# Fitting a minibinder to a mycobacterial hemerythrin-like protein

The binder covers a mostly helical face of a hemerythrin-like domain-containing protein from Mycobacteriaceae. This face mixes nonpolar and polar side chains, and the target's N-terminal loop runs along one edge. Every structure and binding outcome here is computed rather than measured.

Target sequence: MVETFVHSTDDVVEFLRGQHNQIKDMFDDVVHASGSPARERAFVELRQLLAVHETAEEMVVHPRARRDIDGGDIIVDARLLEEHEAKEQLAALEDMDIDSQEFMDALIVFKATVVDHAEREETPRSSTGSSATSPQMS

Starting binder, with three helices and 82 residues: DDELEDAIEESLLELLKLLQKMLEKIQSGGSDSEAFEKAFREFRKKMREVAEEFKDDEEFRDFILRGIDFFDFFFRPIFRRR

In silico complex, binder last:
Amino acid sequence: MVETFVHSTDDVVEFLRGQHNQIKDMFDDVVHASGSPARERAFVELRQLLAVHETAEEMVVHPRARRDIDGGDIIVDARLLEEHEAKEQLAALEDMDIDSQEFMDALIVFKATVVDHAEREETPRSSTGSSATSPQMS
Amino acid sequence: DDELEDAIEESLLELLKLLQKMLEKIQSGGSDSEAFEKAFREFRKKMREVAEEFKDDEEFRDFILRGIDFFDFFFRPIFRRR
């Protein structure tokens, strides 16, 4: 089912929305892992999914939003700042003891950052934006 | 102009197919660094080819190059632990 080729950028947007539940589940896997090796593996897998997910947004969703949505540059710039914050939080988590309360507290904050970001990515993306009148083209 | 947009979209779809292959490895629990490293190198190589192909569209080229940097950041610690 996910082996089929992506046929359009609209397919990617729907795919990315489906990944938001997977991301939430993977955070739960880190929280509930039985022991340090299992938690590290779950955390590596979460990082890998986030990297792929965010790369796809930058490559597909953000250029379309800049082009097709009125005020899209401002919206995308805000999303990029959120990604920068998430990257800093992730780097901090990597320096923590994965069995510590400090890690768990920071992980909860990181989850909130990622989930709020994902919800903002869904909200501005309602359509290609475009029964609007064209700019002048002579 | 429309021809350029179509070419960009085709290149983006090819990149997304490679990302989909990487996601399949994550979802199957196969995050072995050797297999993932190969998929990573294939994707990174393709991104550089797209950036070169569209070097005259500075906004698109810059988005692709920023994507490479973002991708390298997230996957760098995996290779360091080896």
């Amino acid at each position: 089912m996910v082996e089929t080729f992506v046929h359009s950028t609209d397919d990617v947007v729907e795919f990315l929305r489906g990944q938001h539940n997977q991301i939430k589940d993977m955070f739960d896997d880190v929280v509930h892992a039985s022991g340090s090796p299992a938690r590290e593996r779950a955390f590596v897998e979460l990082r890998q999914l986030l990297a792929v997910h965010e790369t796809a947004e930058e490559m597909v969703v953000h250029p379309r939003a800049r082009r097709d949505i009125d005020g899209g540059d401002i919206i995308v710039d805000a999303r990029l700042l959120e990604e920068h914050e998430a990257k800093e939080q992730l780097a901090a988590l990597e320096d923590m003891d994965i069995d510590s309360q400090e890690f768990m507290d920071a992980l909860i904050v990181f989850k909130a950052t990622v989930v709020d970001h994902a919800e903002r990515e869904e909200t501005p993306r309602s359509s290609t934006g475009s029964s609007a009148t064209s700019p002048q083209m002579s | 102009d429309d021809e350029l947009e179509d070419a960009i979209e085709e290149s983006l779809l090819e990149l997304l197919k490679l990302l989909q292959k990487m996601l399949e490895k994550i979802q199957s629990g196969g995050s072995d660094s050797e297999a993932f490293e190969k998929a990573f190198r294939e994707f990174r190589k393709k991104m550089r080819e797209v950036a070169e192909e569209f070097k005259d569209d500075e906004e698109f080229r810059d988005f692709i190059l920023r994507g490479i940097d973002f991708f390298d950041f997230f996957f760098r610690p995996i290779f360091r632990r080896r």

Each mutant is compared with the parent sequence, meaning the best design so far. Substitutions always refer to the binder.

## Helices 1 and 3 of the binder

How does L12F/L15F/F75I look for binding?

Prediction: Poor; binding deteriorates. In the parent sequence, both leucines rest on target M59, and binder F75 lies against target Q48 and A51. Larger rings may crowd the methionine, but the mutant cannot be placed reliably, so the cause is uncertain.

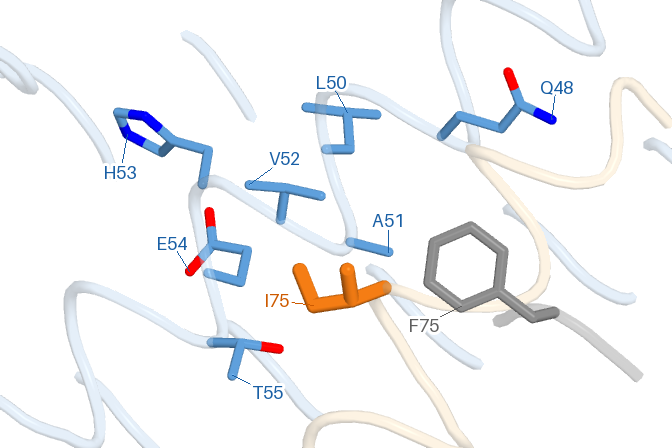
F75I, overlaid on the parent's pose near target Q48 and A51, with the old side chain gray, the new one orange and target residues blue. Here and below, any dashes link polar atoms that lie close in one sampled model; some don't hold up in repeat predictions, and the text doesn't count them.

Is E24R/F71Y expected to bind more tightly than the parent sequence?

Prediction: No; binding is weaker. Binder E24 sits near the like-charged target E3, so arginine might seem attractive, while tyrosine adds a hydroxyl to the ring touching target T55. No dependable pose emerges to show which substitution hurts.

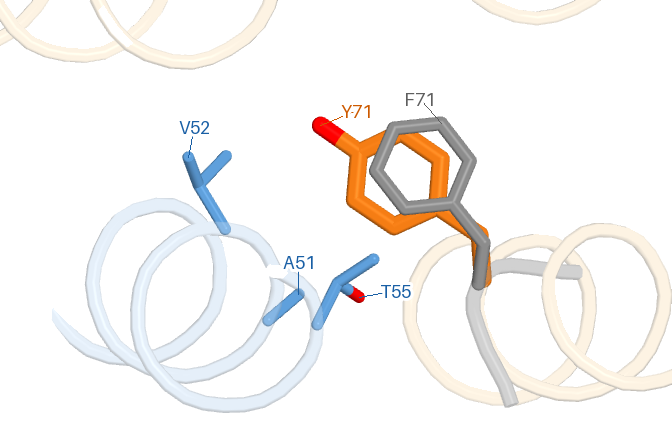
F71Y beside target A51, V52 and T55.

Would one anticipate E9L to bind less well than the parent sequence?

Prediction: No, comparable binding is anticipated. The glutamate rests against target T9, and the leucine's placement is uncertain. The starting design remains the parent.

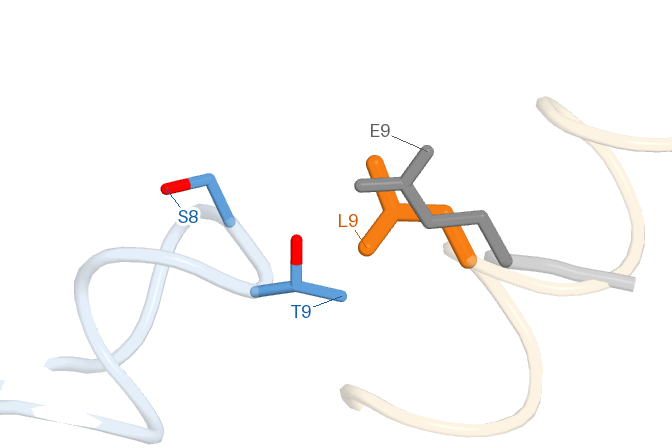
E9L beside target S8 and T9.

## The target's N-terminal loop and neighboring helices

Where does L13V/Q20E/K21R stand relative to the parent sequence?

Prediction: Ahead of it. Binder Q20 only grazes the target's loop, whereas E20 nestles against target T4, F5 and F15 and hydrogen-bonds to the backbone of F5 and V6. Binder V13 keeps target H7 and S8 but gives up V6, which binder L16 picks up. Position 21 makes no lasting contact in this comparison. A carboxylate suits exposed backbone NH groups, making E20 a plausible, though not isolated, cause. All three substitutions carry forward.

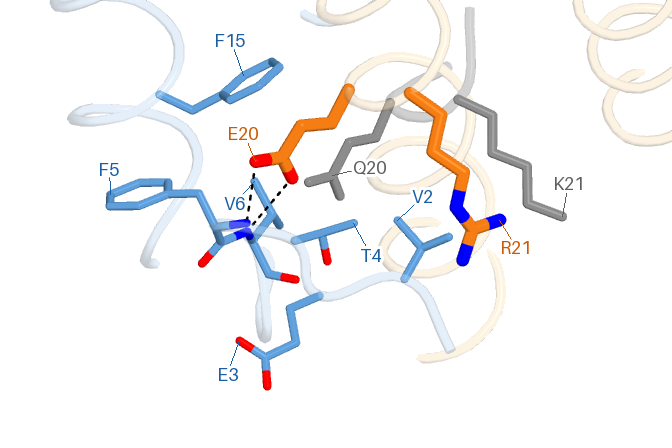
Q20E and K21R near target T4, F5, V6 and F15.

Is L19V/I26Y a help, a hindrance or neither for binding?

Prediction: A major hindrance. Binder L19 covers target V52, T55 and A56, and binder I26 meets target E45 and Q48. Valine may reach too little or tyrosine too far, but without a trustworthy pose these are guesses.

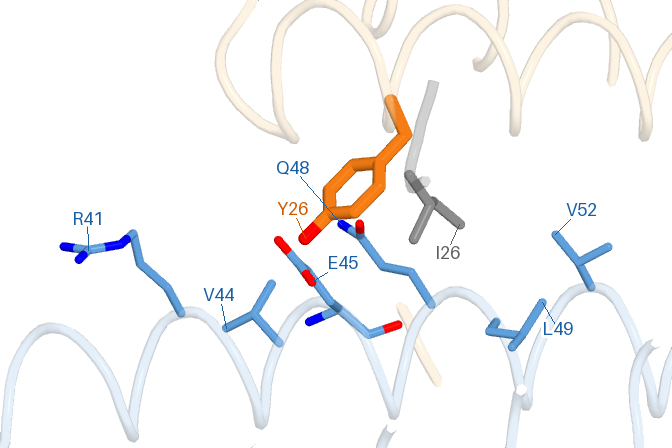
I26Y near target E45, Q48 and L49.

How does F63Q look for binding?

Prediction: Promising; binding improves. The phenylalanine on helix 3 lies against target H62, P63 and R66. Glutamine keeps the proline contact, touches target M59 and hydrogen-bonds to its backbone. An amide can donate to a backbone carbonyl as a phenyl ring cannot, which probably explains the gain. F63Q joins the parent sequence.

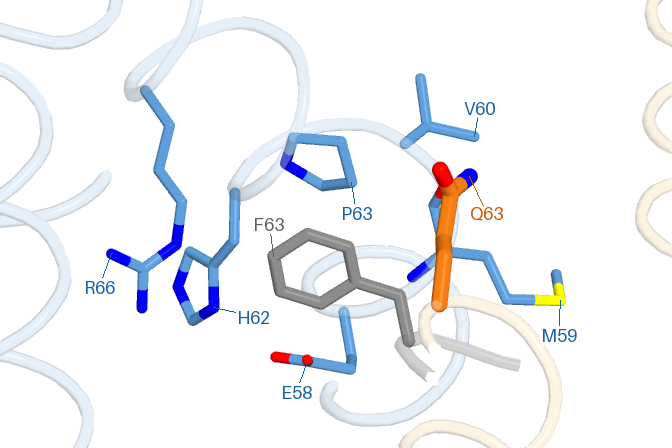
F63Q beside target M59, H62, P63 and R66.

Is E9A expected to bind more tightly than the parent sequence?

Prediction: No; binding is weaker. Binder E9 now hydrogen-bonds to the side chain and backbone of target T9, and alanine loses touch with it. Leucine is tolerated in the starting design, so reach may matter as well as hydrogen bonding, or the position may count for more in this parent.

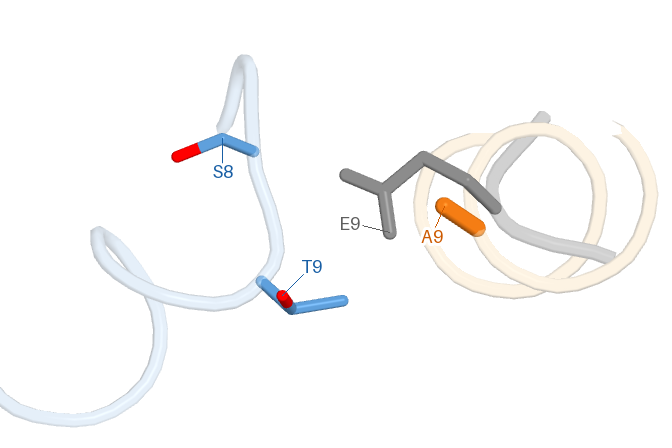
E9A beside target S8 and T9.

Would one anticipate K17Q/I26T/F70V to bind less well than the parent sequence?

Prediction: No; one would anticipate better binding. Binder Q17 keeps lysine's contact with target T4 and adds a hydrogen bond to the backbone of V6. Binder T26 stays on target Q48 but leaves E45. At position 70, valine sits on target E54 and E58, where the ring reaches E58, E83 and K87. The extra grip on the loop may help, but the credit cannot be divided. All three are kept.

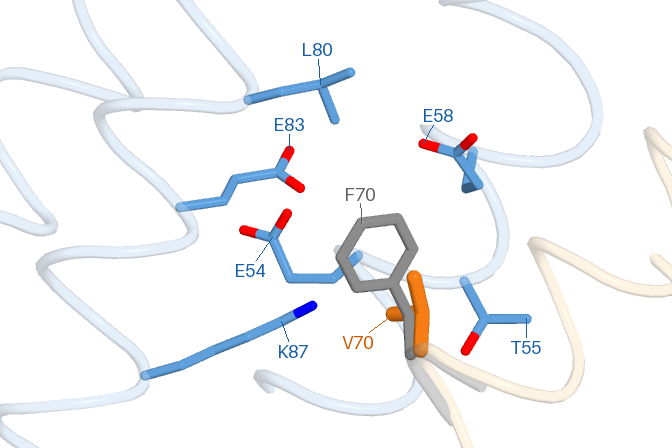
F70V among target E54, E58, E83 and K87.

## The middle of helix 1 and the binder's aromatic residues

Where does L19D/R21Q stand relative to the parent sequence?

Prediction: Far behind it. Aspartate hydrogen-bonds to target Q19 and still touches V52, but abandons the leucine's contacts with T55 and A56. Binder Q21 loses the contact arginine now makes with target T4, and binder E9 loses its hydrogen bonds to target T9. A charge on this largely nonpolar patch probably costs more than the new bond repays.

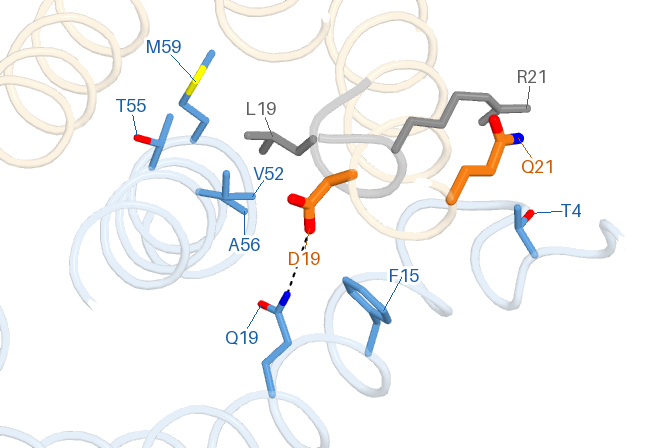
L19D and R21Q with target T4, Q19, V52, T55 and A56.

Is Q17L/L19W/Q27Y a help, a hindrance or neither?

Prediction: A hindrance. Tryptophan reaches target V12, F15 and L16 as well as V52 and A56, and hydrogen-bonds to the V52 backbone. However, binder L17 cannot make glutamine's bond to target V6, and binder Y27 loses the bond to target Q22. Binder V13 and L16 also shed loop contacts, suggesting that the larger footprint fails to offset a looser hold on the loop.

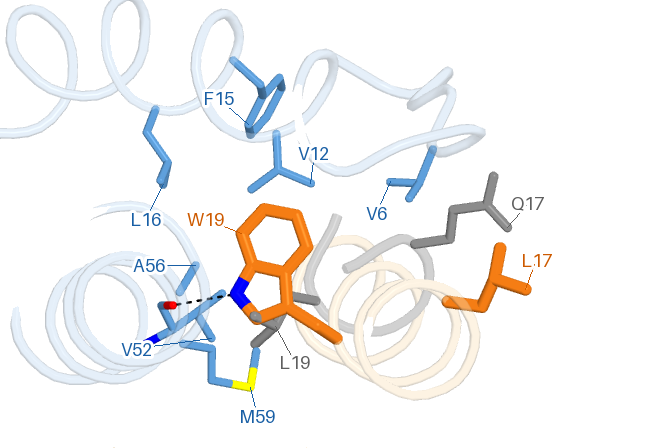
L19W and Q17L with target V6, V12, F15, V52 and A56.

How does E20L/F75L look for binding?

Prediction: Poor; binding deteriorates. Binder L75 touches target Q48 and A51, just as phenylalanine does. Binder L20 keeps target F15 but forfeits the backbone hydrogen bonds to F5 and V6, the likelier source of the loss.

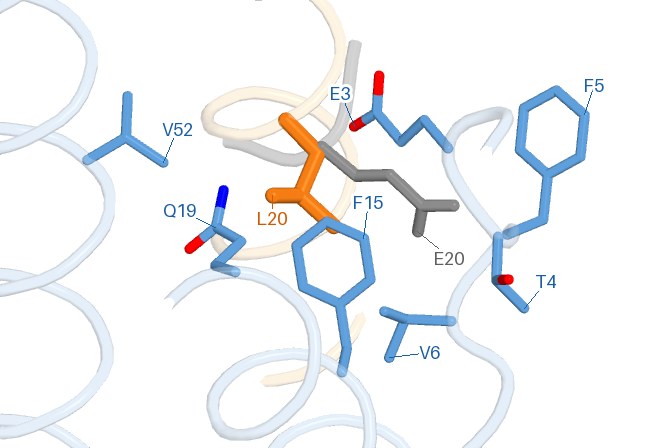
E20L beside target T4, F5, V6 and F15.

Is V70K/F74K expected to bind more tightly than the parent sequence?

Prediction: No; binding is much weaker. Binder F74 lies across target L50, A51, E54 and L90. Lysine trades that packing for a salt bridge to target E54 and a hydrogen bond between its backbone and target R47. Binder K70 leaves target E54 and E58 and merely brushes K87. Despite the nearby acids, nonpolar coverage appears more valuable than charge pairing here.

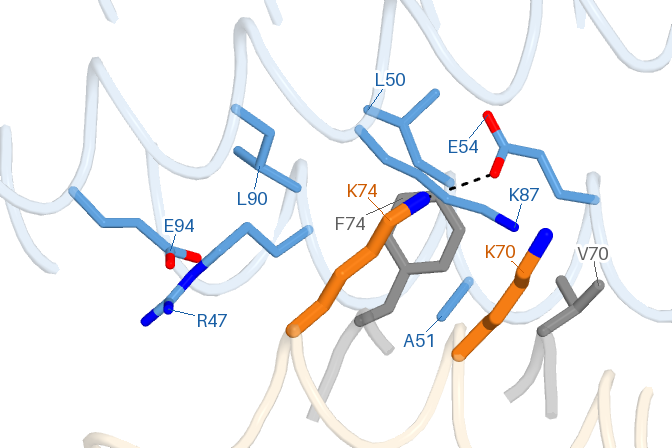
F74K and V70K among target R47, L50, E54, K87 and L90.

Would one anticipate E20L/L23Q to bind less well than the parent sequence?

Prediction: Yes, weaker binding is anticipated. Binder Q23 hydrogen-bonds to target Q22 and keeps L49, but drops Q19 and V52. Binder L20 touches target V2, V6 and F15, again without glutamate's bonds to the loop.

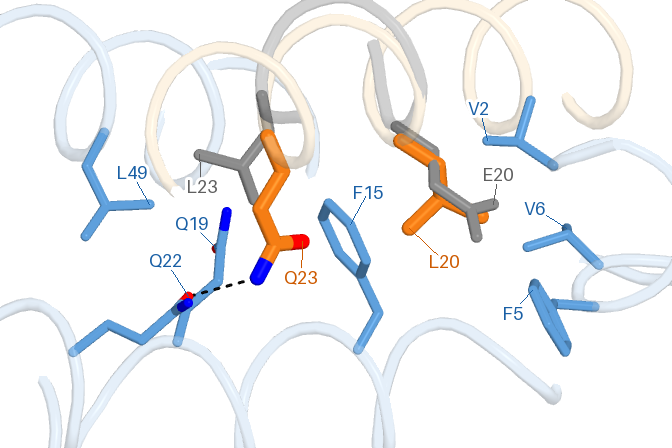
E20L and L23Q near target V6, F15, Q22 and L49.

Where does E20L/F36Y stand relative to the parent sequence?

Prediction: Behind it. On helix 2, tyrosine preserves phenylalanine's contact with target Q48, while binder L20 meets target V2 and F15 without hydrogen bonding. E20L is never tested alone, but its poor showing with different partners points to the lost backbone bonds.

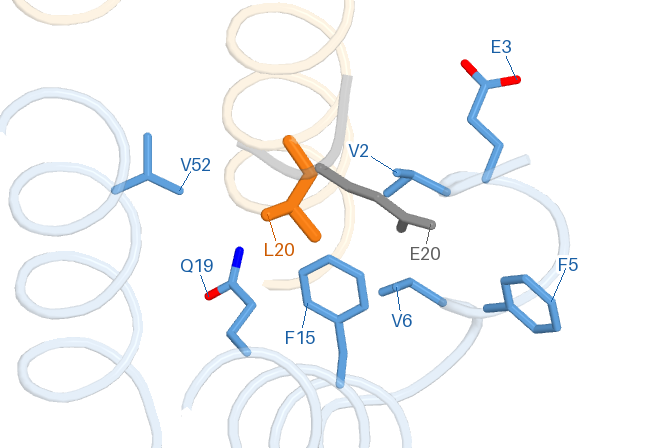
E20L near target V2, F5, V6 and F15.

Is E9M/L15A/S31A a help, a hindrance or neither?

Prediction: A major hindrance. Methionine hardly reaches target T9 and lacks glutamate's hydrogen bonds, and binder A15 no longer touches target M59. Position 31 gives up only a glancing contact with target E45. The first two losses plausibly add up.

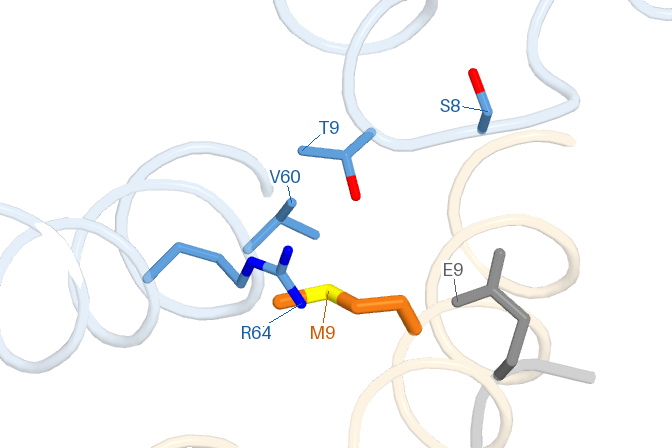
E9M near target S8, T9 and V60.

How does R21S/F71N look for binding?

Prediction: Poor; binding deteriorates. Serine loses arginine's contact with target T4, and asparagine only skims target T55, where phenylalanine sits snugly. Both shorter side chains seem to give up surface with nothing in return.

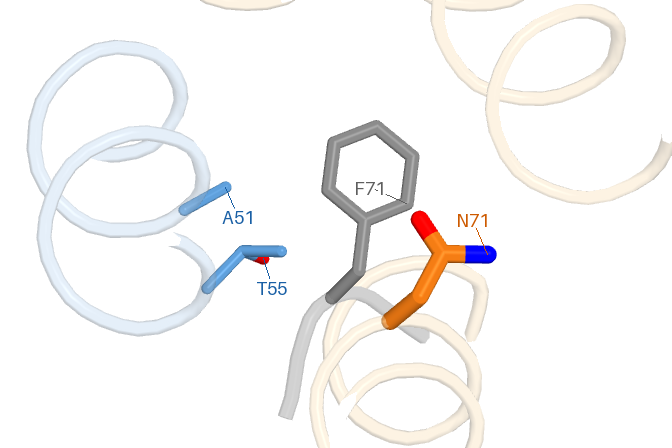
F71N beside target A51 and T55.

## The rim and core of the interface

Is Q27L/F73W expected to bind more tightly than the parent sequence?

Prediction: Yes, it binds more tightly. Binder L27 replaces a hydrogen bond to target Q22 with packing against it. Binder W73 keeps target K87 and extends to L90, perhaps because the larger ring spans both. Binder T26 also gains a hydrogen bond to target Q48 and a contact with E45. Both substitutions are kept, their separate effects unknown.

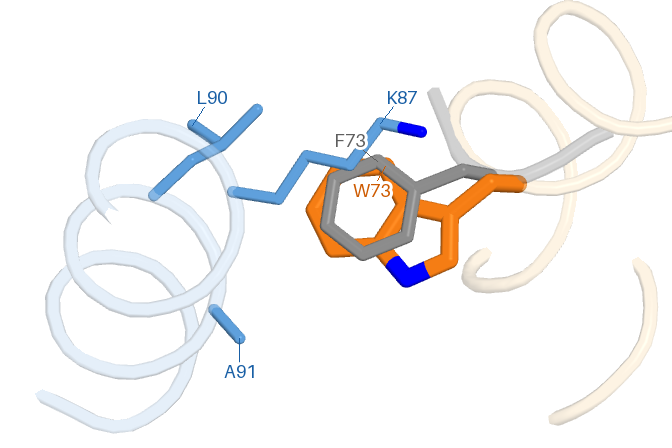
F73W beside target K87, L90 and A91.

Would one anticipate L23A/G67A to bind less well than the parent sequence?

Prediction: No; one would anticipate better binding. Binder A23 largely gives up leucine's contacts with target F15, Q19 and L49, while binder A67 rests on target M59, which glycine scarcely reaches. Binder L12 and L16 also settle onto that methionine as binder F43 and M47 leave it. Alanine may steady helix 3, or the smaller residue at 23 may let helix 1 reseat. The pair carries forward.

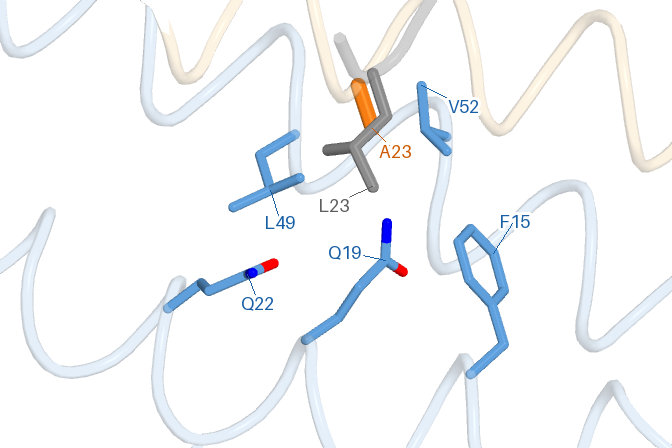
L23A near target F15, Q19, L49 and V52.

Where does E20R/F74L stand relative to the parent sequence?

Prediction: Far behind it, with no reliable pose. Arginine cannot accept the loop's backbone hydrogen bonds as glutamate does, and leucine offers less surface than phenylalanine to target L50, A51, E54 and L90. Either could be responsible.

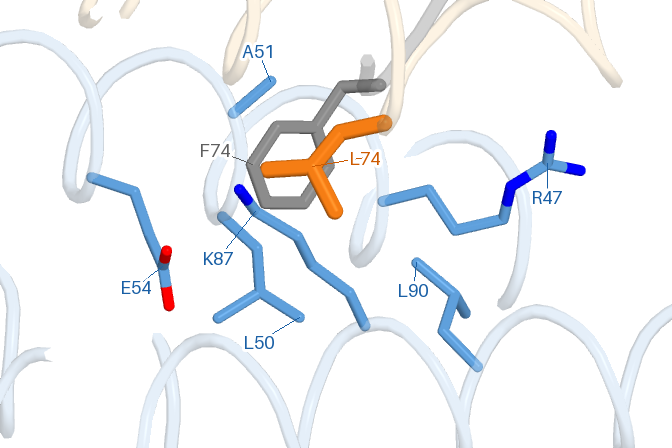
F74L among target L50, A51, E54 and L90.

## What the target wants from a binder

The best design is the L23A/G67A mutant, which has a confidently modelled interface and is predicted to bind far better than the starting design.

Final sequence: DDELEDAIEESLVELLQLLERMAEKTLSGGSDSEAFEKAFREFRKKMREVAEEFKDDEEFRDQILRAIDVFDWFFRPIFRRR

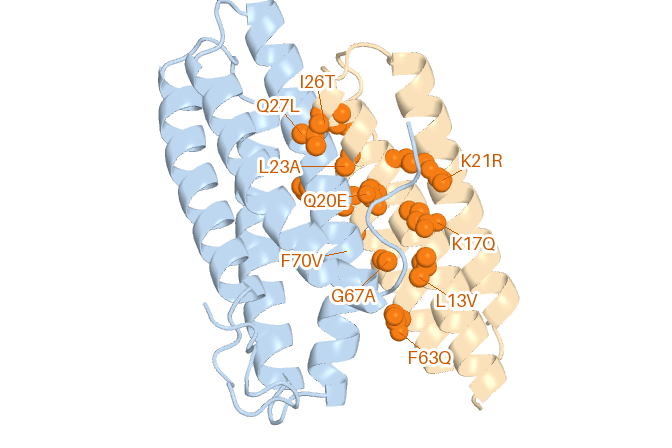
The final complex, with the target pale blue, the binder pale orange and side chains that differ from the start shown as orange spheres.

The predictions favor a nonpolar center. Binder L12, L15, L16, I64 and A67 surround target M59, binder L19 covers target V52 and A56, and binder F71 rests on target T55. Further along, they favor aromatics, with binder F74 over target L50, A51 and L90 and binder W73 on target K87 and L90. Small residues at binder positions 23, 26 and 70 are accommodated, though each arrives with other substitutions.

Around that center, they favor polar side chains that reach the target's backbone: binder E20 to target F5 and V6, binder Q17 to target V6, binder E9 to target T9, and binder Q63 to target M59.

They disfavor mutants that remove the carboxylate at binder position 20, shorten position 9 to alanine, replace L19, or put lysines at 70 and 74. Most of these lessons rest on combined substitutions, and whether any design really binds is unknown.